# Nanobody variants against a bacterial SnoaL-like domain-containing protein

Target sequence: MSQPTSPFSTLARRYLEVFNAGDATRRRALIERLFTPEATYTDPLGSVAGWDGIDTFVAGAQRQFAGLSFELGGQVDGHNHIARFQWRLGQGGASEPVVIGFDVIVTEGERISAVYGFLDKVPA

Starting nanobody, numbered sequentially along its chain: QVQLVESGGALVQPGGSLRLSCAASGFIKKNETMRWYRQAPGKEREWVAYIIILLNYKSYEDSVKGRFTISRDDARNTVYLQMNSLKPEDTAVYYCAKFPFDGTDFGDASWGQGTQVTVSS

Predicted structure:
Amino acid sequence: MSQPTSPFSTLARRYLEVFNAGDATRRRALIERLFTPEATYTDPLGSVAGWDGIDTFVAGAQRQFAGLSFELGGQVDGHNHIARFQWRLGQGGASEPVVIGFDVIVTEGERISAVYGFLDKVPA
Amino acid sequence: QVQLVESGGALVQPGGSLRLSCAASGFIKKNETMRWYRQAPGKEREWVAYIIILLNYKSYEDSVKGRFTISRDDARNTVYLQMNSLKPEDTAVYYCAKFPFDGTDFGDASWGQGTQVTVSS
């Protein structure tokens, strides 16, 4: 059974591209395209605001998780101005993920205005 | 301010083992990383291993994977580096450091004074 691409699924994939973009210029451009200027991001590792705050936080995560990538862990479920999805951090494909997380995103128009992240699985 | 003190460095033969300790004088935040670096004579200080406290996520430089293990004892505010199958190229001063999660520069960290590990016949 296949499911058509939705605007929320597209947004979640581009959101994860921010975390996977190794080039700092590309990452910043994605952030400015995807997030409102006052957007907030909160997860257990930190809480940041604005394009600068989000860019700095993502850069830190990329350094800490070098060699790993973020992938969607299932379907993106969204309605009105919110969406939720699982993501997996690991070497990709059939490899076991190192971290499994769950994010809720809030939109304003076509941009993300807030992210609330949670961790479902961390290494033992 | 948290102070870090490394101990456990010694002279060992190739193939031997050592356990380094890094005792912290105070609280280490969950979103901080504890890292081991090493510096061989005439070389720049290089990363060896780290642990992100909140995640219990551990990462290792390629040349030490499978041989070195980072661990922690929260009750003692101490991080360890278990070093097995030691090789002469592991000879260095080993430093413990505490970094904020998003820290990029050595200046962002608190550093210990180092402990000498020498692997020689």
């Amino acid at each position: 059974m296949s499911q058509p691409t939705s605007p929320f699924s597209t947004l979640a994939r581009r959101y994860l591209e921010v975390f996977n973009a190794g080039d700092a210029t590309r990452r910043r451009a994605l952030i400015e395209r995807l997030f409102t200027p006052e957007a907030t991001y909160t997860d257990p590792l930190g809480s940041v605001a604005g394009w600068d705050g989000i860019d700095t936080f993502v850069a830190g995560a990329q350094r800490q998780f070098a060699g790993l990538s973020f992938e969607l862990g299932g379907q993106v479920d969204g309605h009105n101005h919110i969406a939720r999805f699982q993501w997996r951090l690991g070497q990709g494909g059939a490899s076991e993920p190192v971290v499994i997380g769950f994010d809720v995103i809030v939109t304003e128009g076509e941009r993300i205005s807030a992210v609330y992240g949670f961790l479902d699985k961390v290494p033992a | 301010q948290v102070q870090l003190v490394e101990s456990g460095g010694a002279l060992v033969q190739p193939g031997g083992s050592l356990r380094l300790s890094c005792a912290a004088s105070g609280f280490i935040k969950k979103n901080e990383t504890m890292r081991w670096y090493r510096q061989a004579p005439g070389k720049e200080r290089e990363w060896v291993a780290y642990i992100i406290i909140l995640l219990n996520y551990k990462s290792y430089e390629d040349s030490v994977k499978g041989r070195f293990t980072i661990s922690r004892d929260d009750a003692r505010n101490t991080v360890y580096l278990q070093m097995n199958s030691l090789k002469p190229e592991d000879t260095a001063v080993y430093y413990c450091a505490k970094f904020p999660f998003d820290g990029t520069d050595f200046g962002d960290a608190s550093w210990g004074q180092g402990t000498q590990v020498t692997v020689s016949s």

All structures and binding outcomes here come from computation, not from measurement.

## Leu55→Val

How should the Leu55→Val variant be ranked against the starting binder?

Prediction: About level with it. In the binder's CDR2 loop, Leu55 lies against target Leu45, Phe65 and Leu119. The shorter valine keeps Phe65 and trades the others for Val122, apparently an even exchange of hydrophobic contacts. The start remains the running best.

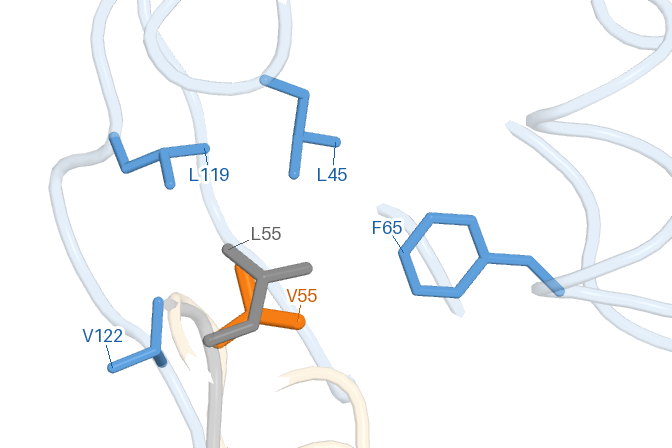
Leu55→Val, with the old side chain gray, the new one orange, and target Leu45, Phe65, Leu119 and Val122 blue. Throughout, dashed lines are the polar contacts of just the one model drawn; the description keeps to bonds found in a majority of the models.

## Tyr57→Thr

Suppose Tyr57→Thr were present. Would this nanobody become a poorer binder?

Prediction: Yes, a far poorer one. Tyr57 in CDR2 covers target Phe65, Leu68 and Val98. The variant cannot be placed reliably on the target, but threonine is probably too small to span this hydrophobic patch. Tyrosine stays.

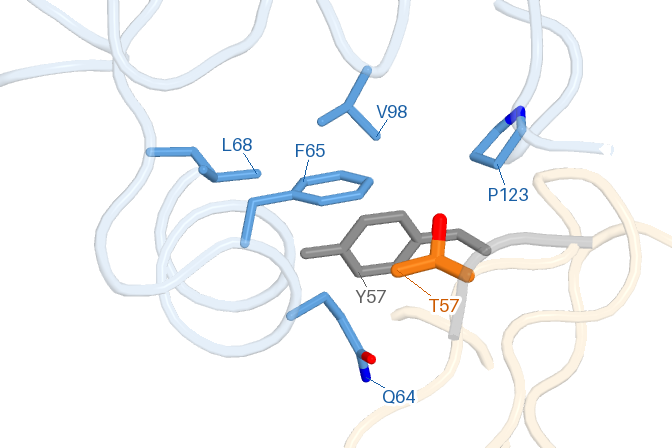
Tyr57→Thr beside target Phe65, Leu68 and Val98.

## Ile52→His

Does Ile52→His affect how the nanobody binds?

Prediction: It seems to, with weaker binding expected. Ile52 in CDR2 rests against target Gln64 and Phe65. The variant's position is uncertain, though a polar imidazole plausibly suits the neighbouring phenyl ring less well than a hydrocarbon does. Isoleucine is retained.

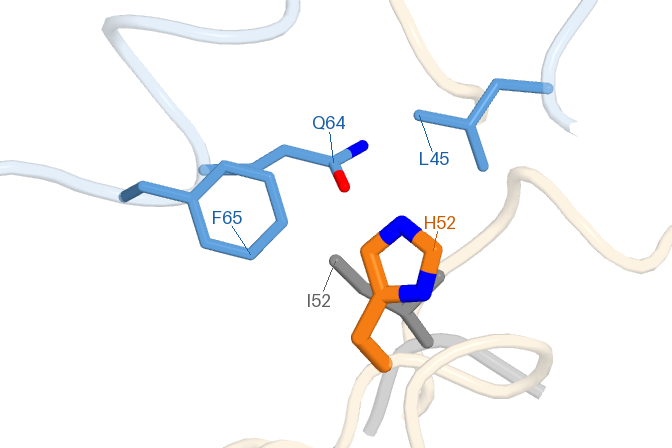
Ile52→His near target Leu45, Gln64 and Phe65.

## Asn31→Thr

Is Asn31→Thr a gain or a loss for binding?

Prediction: Seemingly neither. Asn31 in CDR1 touches target Leu45 and hydrogen-bonds to its backbone. Threonine keeps the packing without the bond, suggesting that the bond contributes little. The mutation is not adopted.

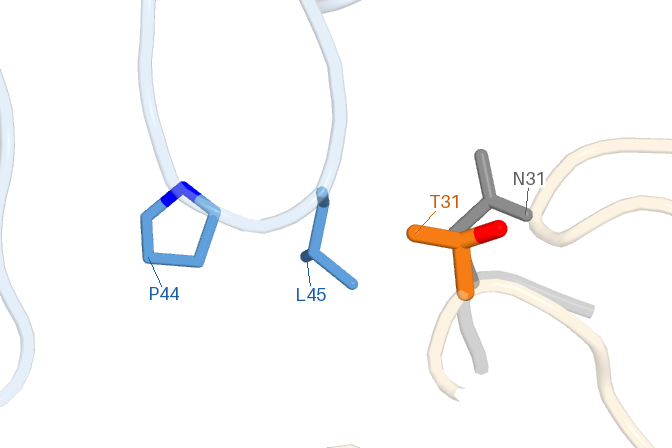
Asn31→Thr beside target Pro44 and Leu45.

## Gly103→Ala

What is the impact of Gly103→Ala on binding strength?

Prediction: Computed binding strength increases. This CDR3 position only grazes target Arg63 with either residue, so the contacts do not explain the gain. Alanine allows fewer backbone conformations than glycine and may steady the loop. This variant becomes the running best.

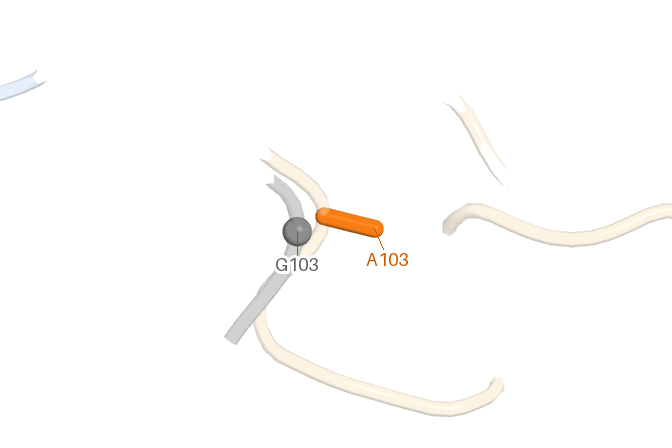
Gly103→Ala, with no target residue near enough to show.

## Thr33→Val and Phe99→Glu

Would adding Thr33→Val and Phe99→Glu make a stronger or a weaker candidate?

Prediction: Stronger, it seems. In CDR3, Phe99 has no lasting target contact, whereas Glu99 forms a salt bridge with Arg63 on a target helix. In CDR1, position 33 skims target Gln64 before and after.

Elsewhere, binder Arg35 gains a hydrogen bond to target Gln64, although it also sits near the like charge of Arg63. Binder Asp102 meets target Phe57, and binder Phe101 leaves target Gly60. The salt bridge is an attractive explanation, but neither mutation is tested alone. Both carry forward.

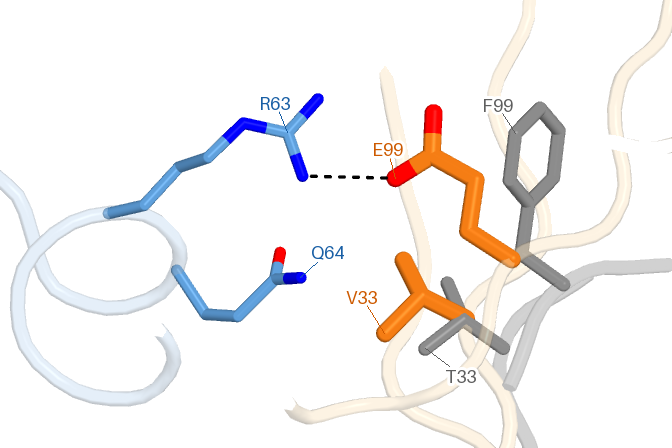
Thr33→Val and Phe99→Glu with target Arg63 and Gln64.

## Tyr57→Asp and Phe101→Leu

Where should a variant with Tyr57→Asp and Phe101→Leu rank against the running best?

Prediction: Far below it. Binder Phe101 nestles among target Leu45, Phe57, Ala61, Gln64 and Phe65, with its backbone hydrogen-bonded to Gln64. No dependable arrangement emerges for the variant. Shrinking this side chain could hurt, as could putting a charge where binder Tyr57 covers a hydrophobic patch, but the effects cannot be separated. Both mutations are dropped.

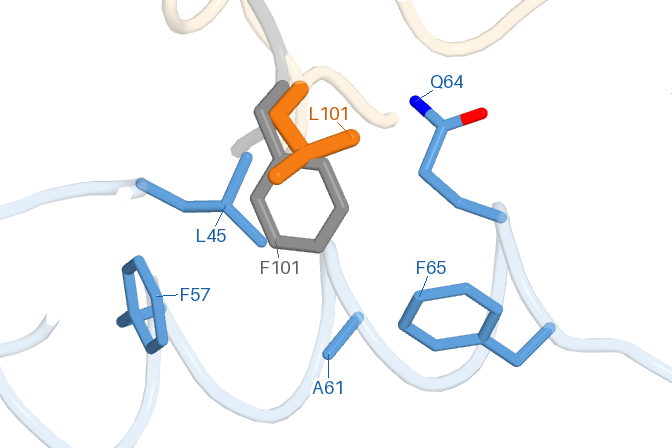
Phe101→Leu, with the variant laid onto the earlier design's pose, among target Leu45, Phe57, Ala61, Gln64 and Phe65.

## Asp105→Ser

Suppose the nanobody carried Asp105→Ser. Would it be a poorer binder?

Prediction: No, about as good as before. Asp105 in CDR3 only brushes target Arg63, and serine makes no persistent contact. This negative charge seems to add little. The running best is unchanged.

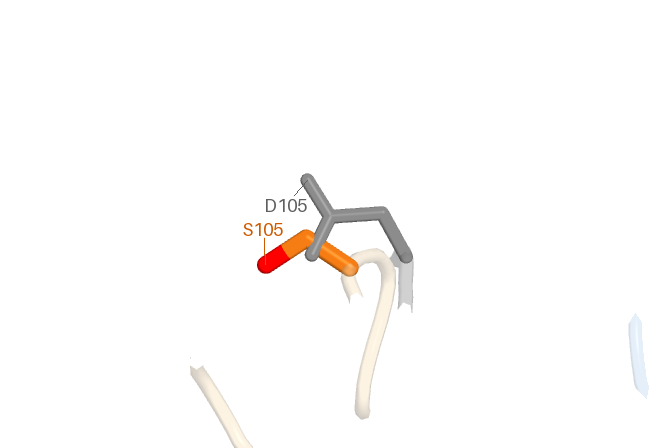
Asp105→Ser, with no target residue close enough to draw.

## Phe101→Tyr and Ala103→Gln

Do Phe101→Tyr and Ala103→Gln together affect binding?

Prediction: They seem to, and modelled binding weakens. Tyr101 keeps packing against target Leu45, Phe57 and Gln64, but loses Ala61, Phe65 and the backbone hydrogen bond to Gln64. The backbone at binder position 103, by now bonded to target Arg63, keeps that link with glutamine. The binder also loses its Glu99 salt bridge and Asn31 hydrogen bond. The added hydroxyl may fit poorly in a largely nonpolar site, though glutamine could share the blame. Neither is kept.

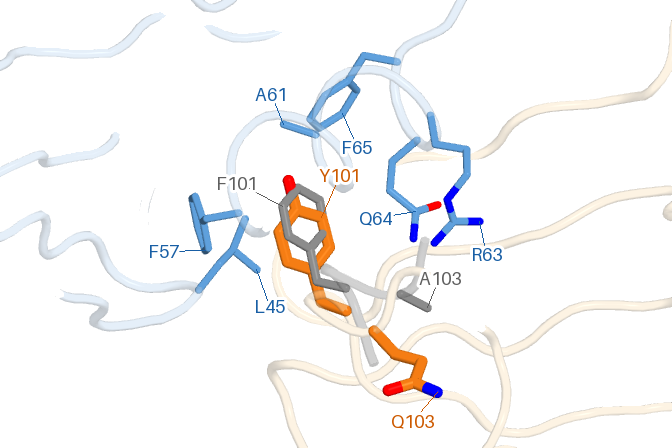
Phe101→Tyr and Ala103→Gln with target Leu45, Phe57, Ala61, Arg63, Gln64 and Phe65.

## Asp105→Thr

Does Asp105→Thr amount to a gain or a loss?

Prediction: Seemingly a wash. Like serine, threonine gives up the faint contact with target Arg63 at no evident cost, which fits a peripheral position. Asp105 stays.

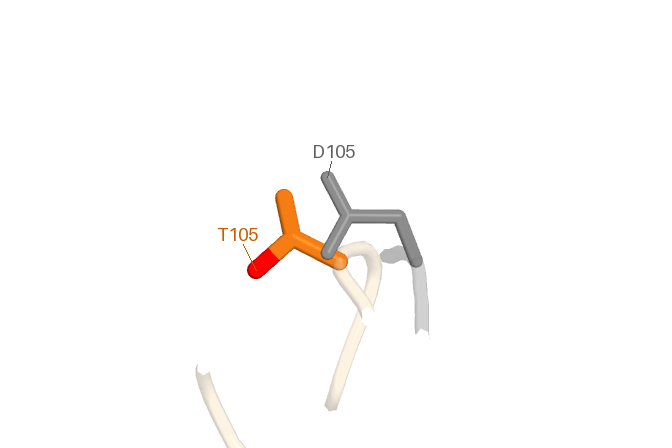
Asp105→Thr, with no target residue within drawing range.

## Phe106→Asp

What does Phe106→Asp do to binding strength?

Prediction: Modelled binding strength increases. Either residue at this CDR3 position scarcely reaches target Arg63. However, Tyr37 in the binder's framework gains a hydrogen bond to Arg63, while the Asn31 hydrogen bond and the contact of binder Leu55 with target Leu119 disappear. The benefit may be indirect, with removal of the bulky ring letting polar groups settle around Arg63. Asp106 joins the running best.

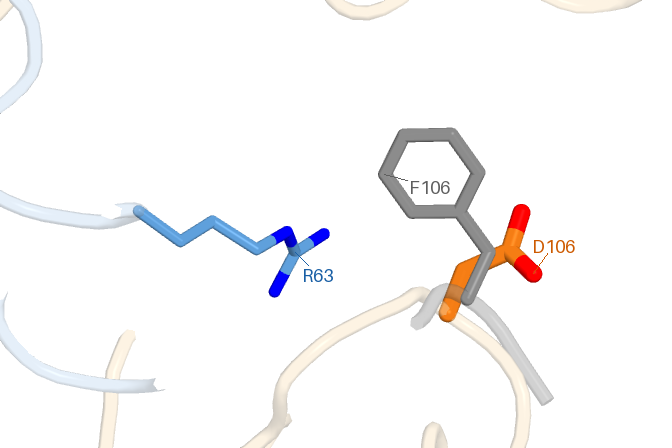
Phe106→Asp near target Arg63.

## Tyr57→Trp

Would the Tyr57→Trp variant be a stronger or a weaker candidate?

Prediction: Weaker, it seems. Binder Tyr57 now touches target Pro123 as well as Phe65, Leu68 and Val98. Tryptophan keeps all but Pro123. The patch appears to prefer tyrosine's size and shape to a larger aromatic group, and tyrosine remains.

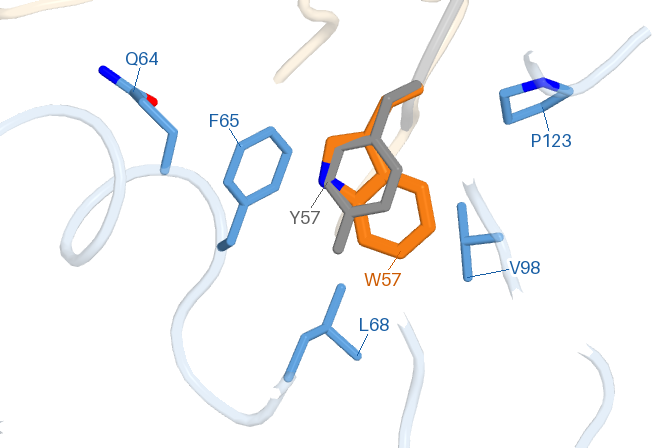
Tyr57→Trp against target Phe65, Leu68, Val98 and Pro123.

## Asp106→Ser

How should Asp106→Ser be ranked against the running best?

Prediction: Roughly level. Serine has the same marginal contact with target Arg63, while binder Tyr57 slips off target Pro123. This suggests that the earlier gain at position 106 owes more to losing phenylalanine than to adding a negative charge. Aspartate is retained.

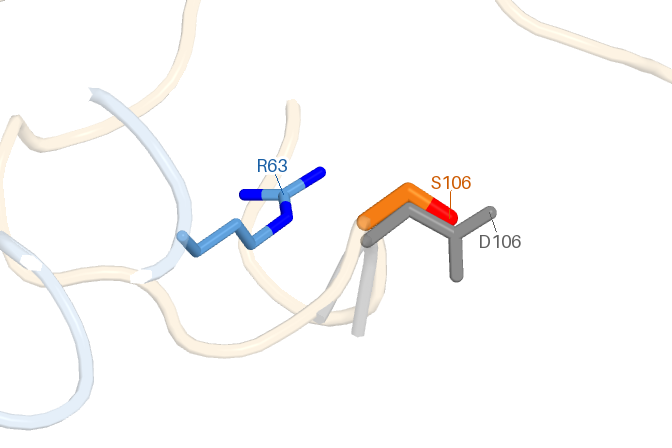
Asp106→Ser near target Arg63.

## Ile52→Arg and Asp105→Ser

Suppose Ile52→Arg and Asp105→Ser were both present. Would the binder be poorer?

Prediction: Yes, much poorer. Arg52 touches target Gln64 as well as Phe65, and position 105 stays marginal to target Arg63. Binder Phe101 picks up target Gly46 but loses Ala61 and its backbone bond to Gln64. Binder Leu55 swaps target Leu45 for Leu119, and the Asn31 hydrogen bond returns. Since Asp105→Ser alone is neutral in an earlier design, the likely cause is the long, charged arginine disturbing the hydrophobic centre. Neither mutation carries forward.

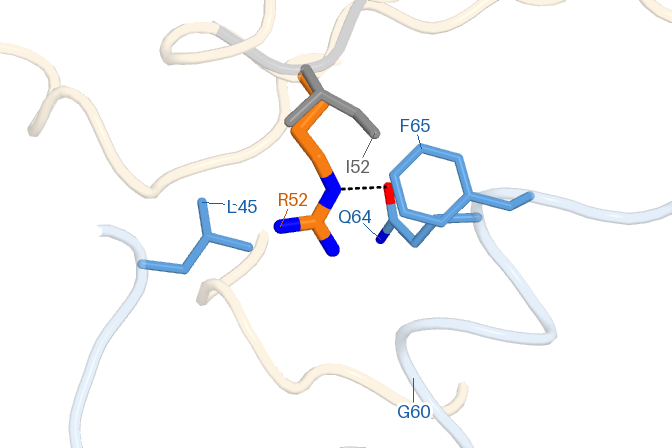
Ile52→Arg among target Leu45, Gly60, Gln64 and Phe65.

## Leu55→Val in a new background

Does Leu55→Val affect binding in the current running best?

Prediction: It doesn't appear to. Leu55 here meets target Leu45, Phe65 and Val122, and valine keeps only Val122. Binder Ile52 gains contact with target Gln64, while binder Tyr57 loses target Pro123. Leucine's extra reach again seems dispensable, but the running best stands.

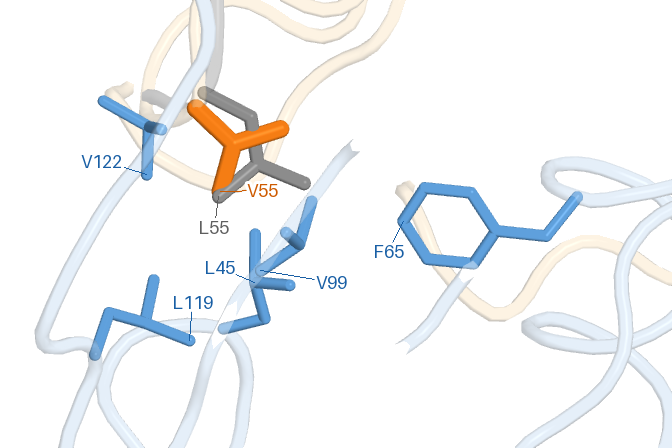
Leu55→Val with target Leu45, Phe65, Leu119 and Val122.

## Leu55→Tyr and Asp105→Trp

Is the variant with Leu55→Tyr and Asp105→Trp a gain or a loss?

Prediction: Seemingly a loss. Tyr55 keeps target Leu45 and Phe65 and exchanges Val122 for Val99 and Leu119. Trp105, like aspartate, hardly meets target Arg63. Binder Ile52 and Leu54 gain packing on target Gln64 and Leu119 respectively, and binder Asn56 bonds to the backbone of target Pro123 as Tyr57 leaves that proline. These contacts do not explain the decline. Either bulky ring might be responsible, and both are discarded.

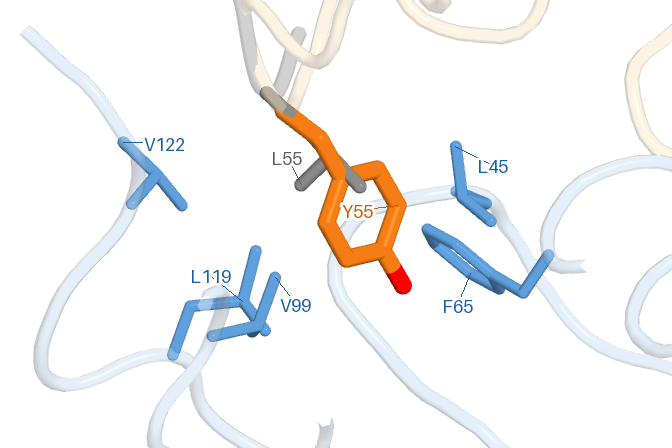
Leu55→Tyr with target Leu45, Phe65, Val99, Leu119 and Val122.

## Phe101→Val

What impact does Phe101→Val have on binding strength?

Prediction: Computed binding strength decreases. Val101 preserves the backbone bond to target Gln64 but packs only against Leu45, giving up Phe57, Ala61, Gln64 and Phe65. Nearby, binder Ile52 gains target Gln64, binder Leu55 trades target Leu45 for Leu119, and binder Tyr57 loses target Pro123. Valine probably leaves too much of the ring's site empty. Phenylalanine stays.

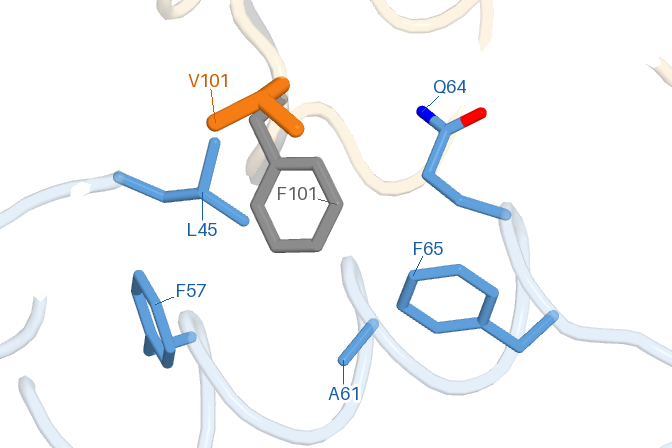
Phe101→Val among target Leu45, Phe57, Ala61, Gln64 and Phe65.

## What this target wants from a binder

The best design combines Thr33→Val, Phe99→Glu, Gly103→Ala and Phe106→Asp. It is predicted to bind far better than the start, with a confidently modelled interface.

Final sequence: QVQLVESGGALVQPGGSLRLSCAASGFIKKNEVMRWYRQAPGKEREWVAYIIILLNYKSYEDSVKGRFTISRDDARNTVYLQMNSLKPEDTAVYYCAKEPFDATDDGDASWGQGTQVTVSS

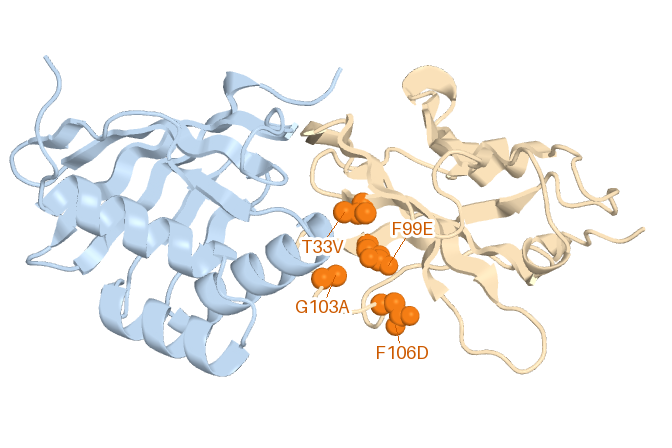
The final complex, with the target pale blue, the binder pale orange and the side chains that differ from the start as orange spheres.

The predictions favor a hydrophobic centre built on binder Phe101, Tyr57 and Ile52, all touching target Phe65. Position 101 does best with a plain phenyl ring between target Leu45 and the helix. Position 57 suits tyrosine over target Leu68, Val98 and Pro123, and position 52 suits a compact nonpolar side chain. Beside them, position 55 accepts leucine or valine.

Around target Arg63 and Gln64, the predictions favor polar partners. Binder Glu99, introduced together with Val33, supplies a salt bridge, while Tyr37, Arg35 and the CDR3 backbone supply hydrogen bonds. Alanine is preferred to glycine at binder position 103, and a small polar residue to phenylalanine at 106. Positions 31 and 105 tolerate the small polar replacements tried.

The predictions argue against polar or charged residues at binder position 52, much smaller or larger ones at 57, and shrinking the side chain at 101. They also disfavor Tyr101 paired with Gln103, and bulky aromatics at 55 and 105 together.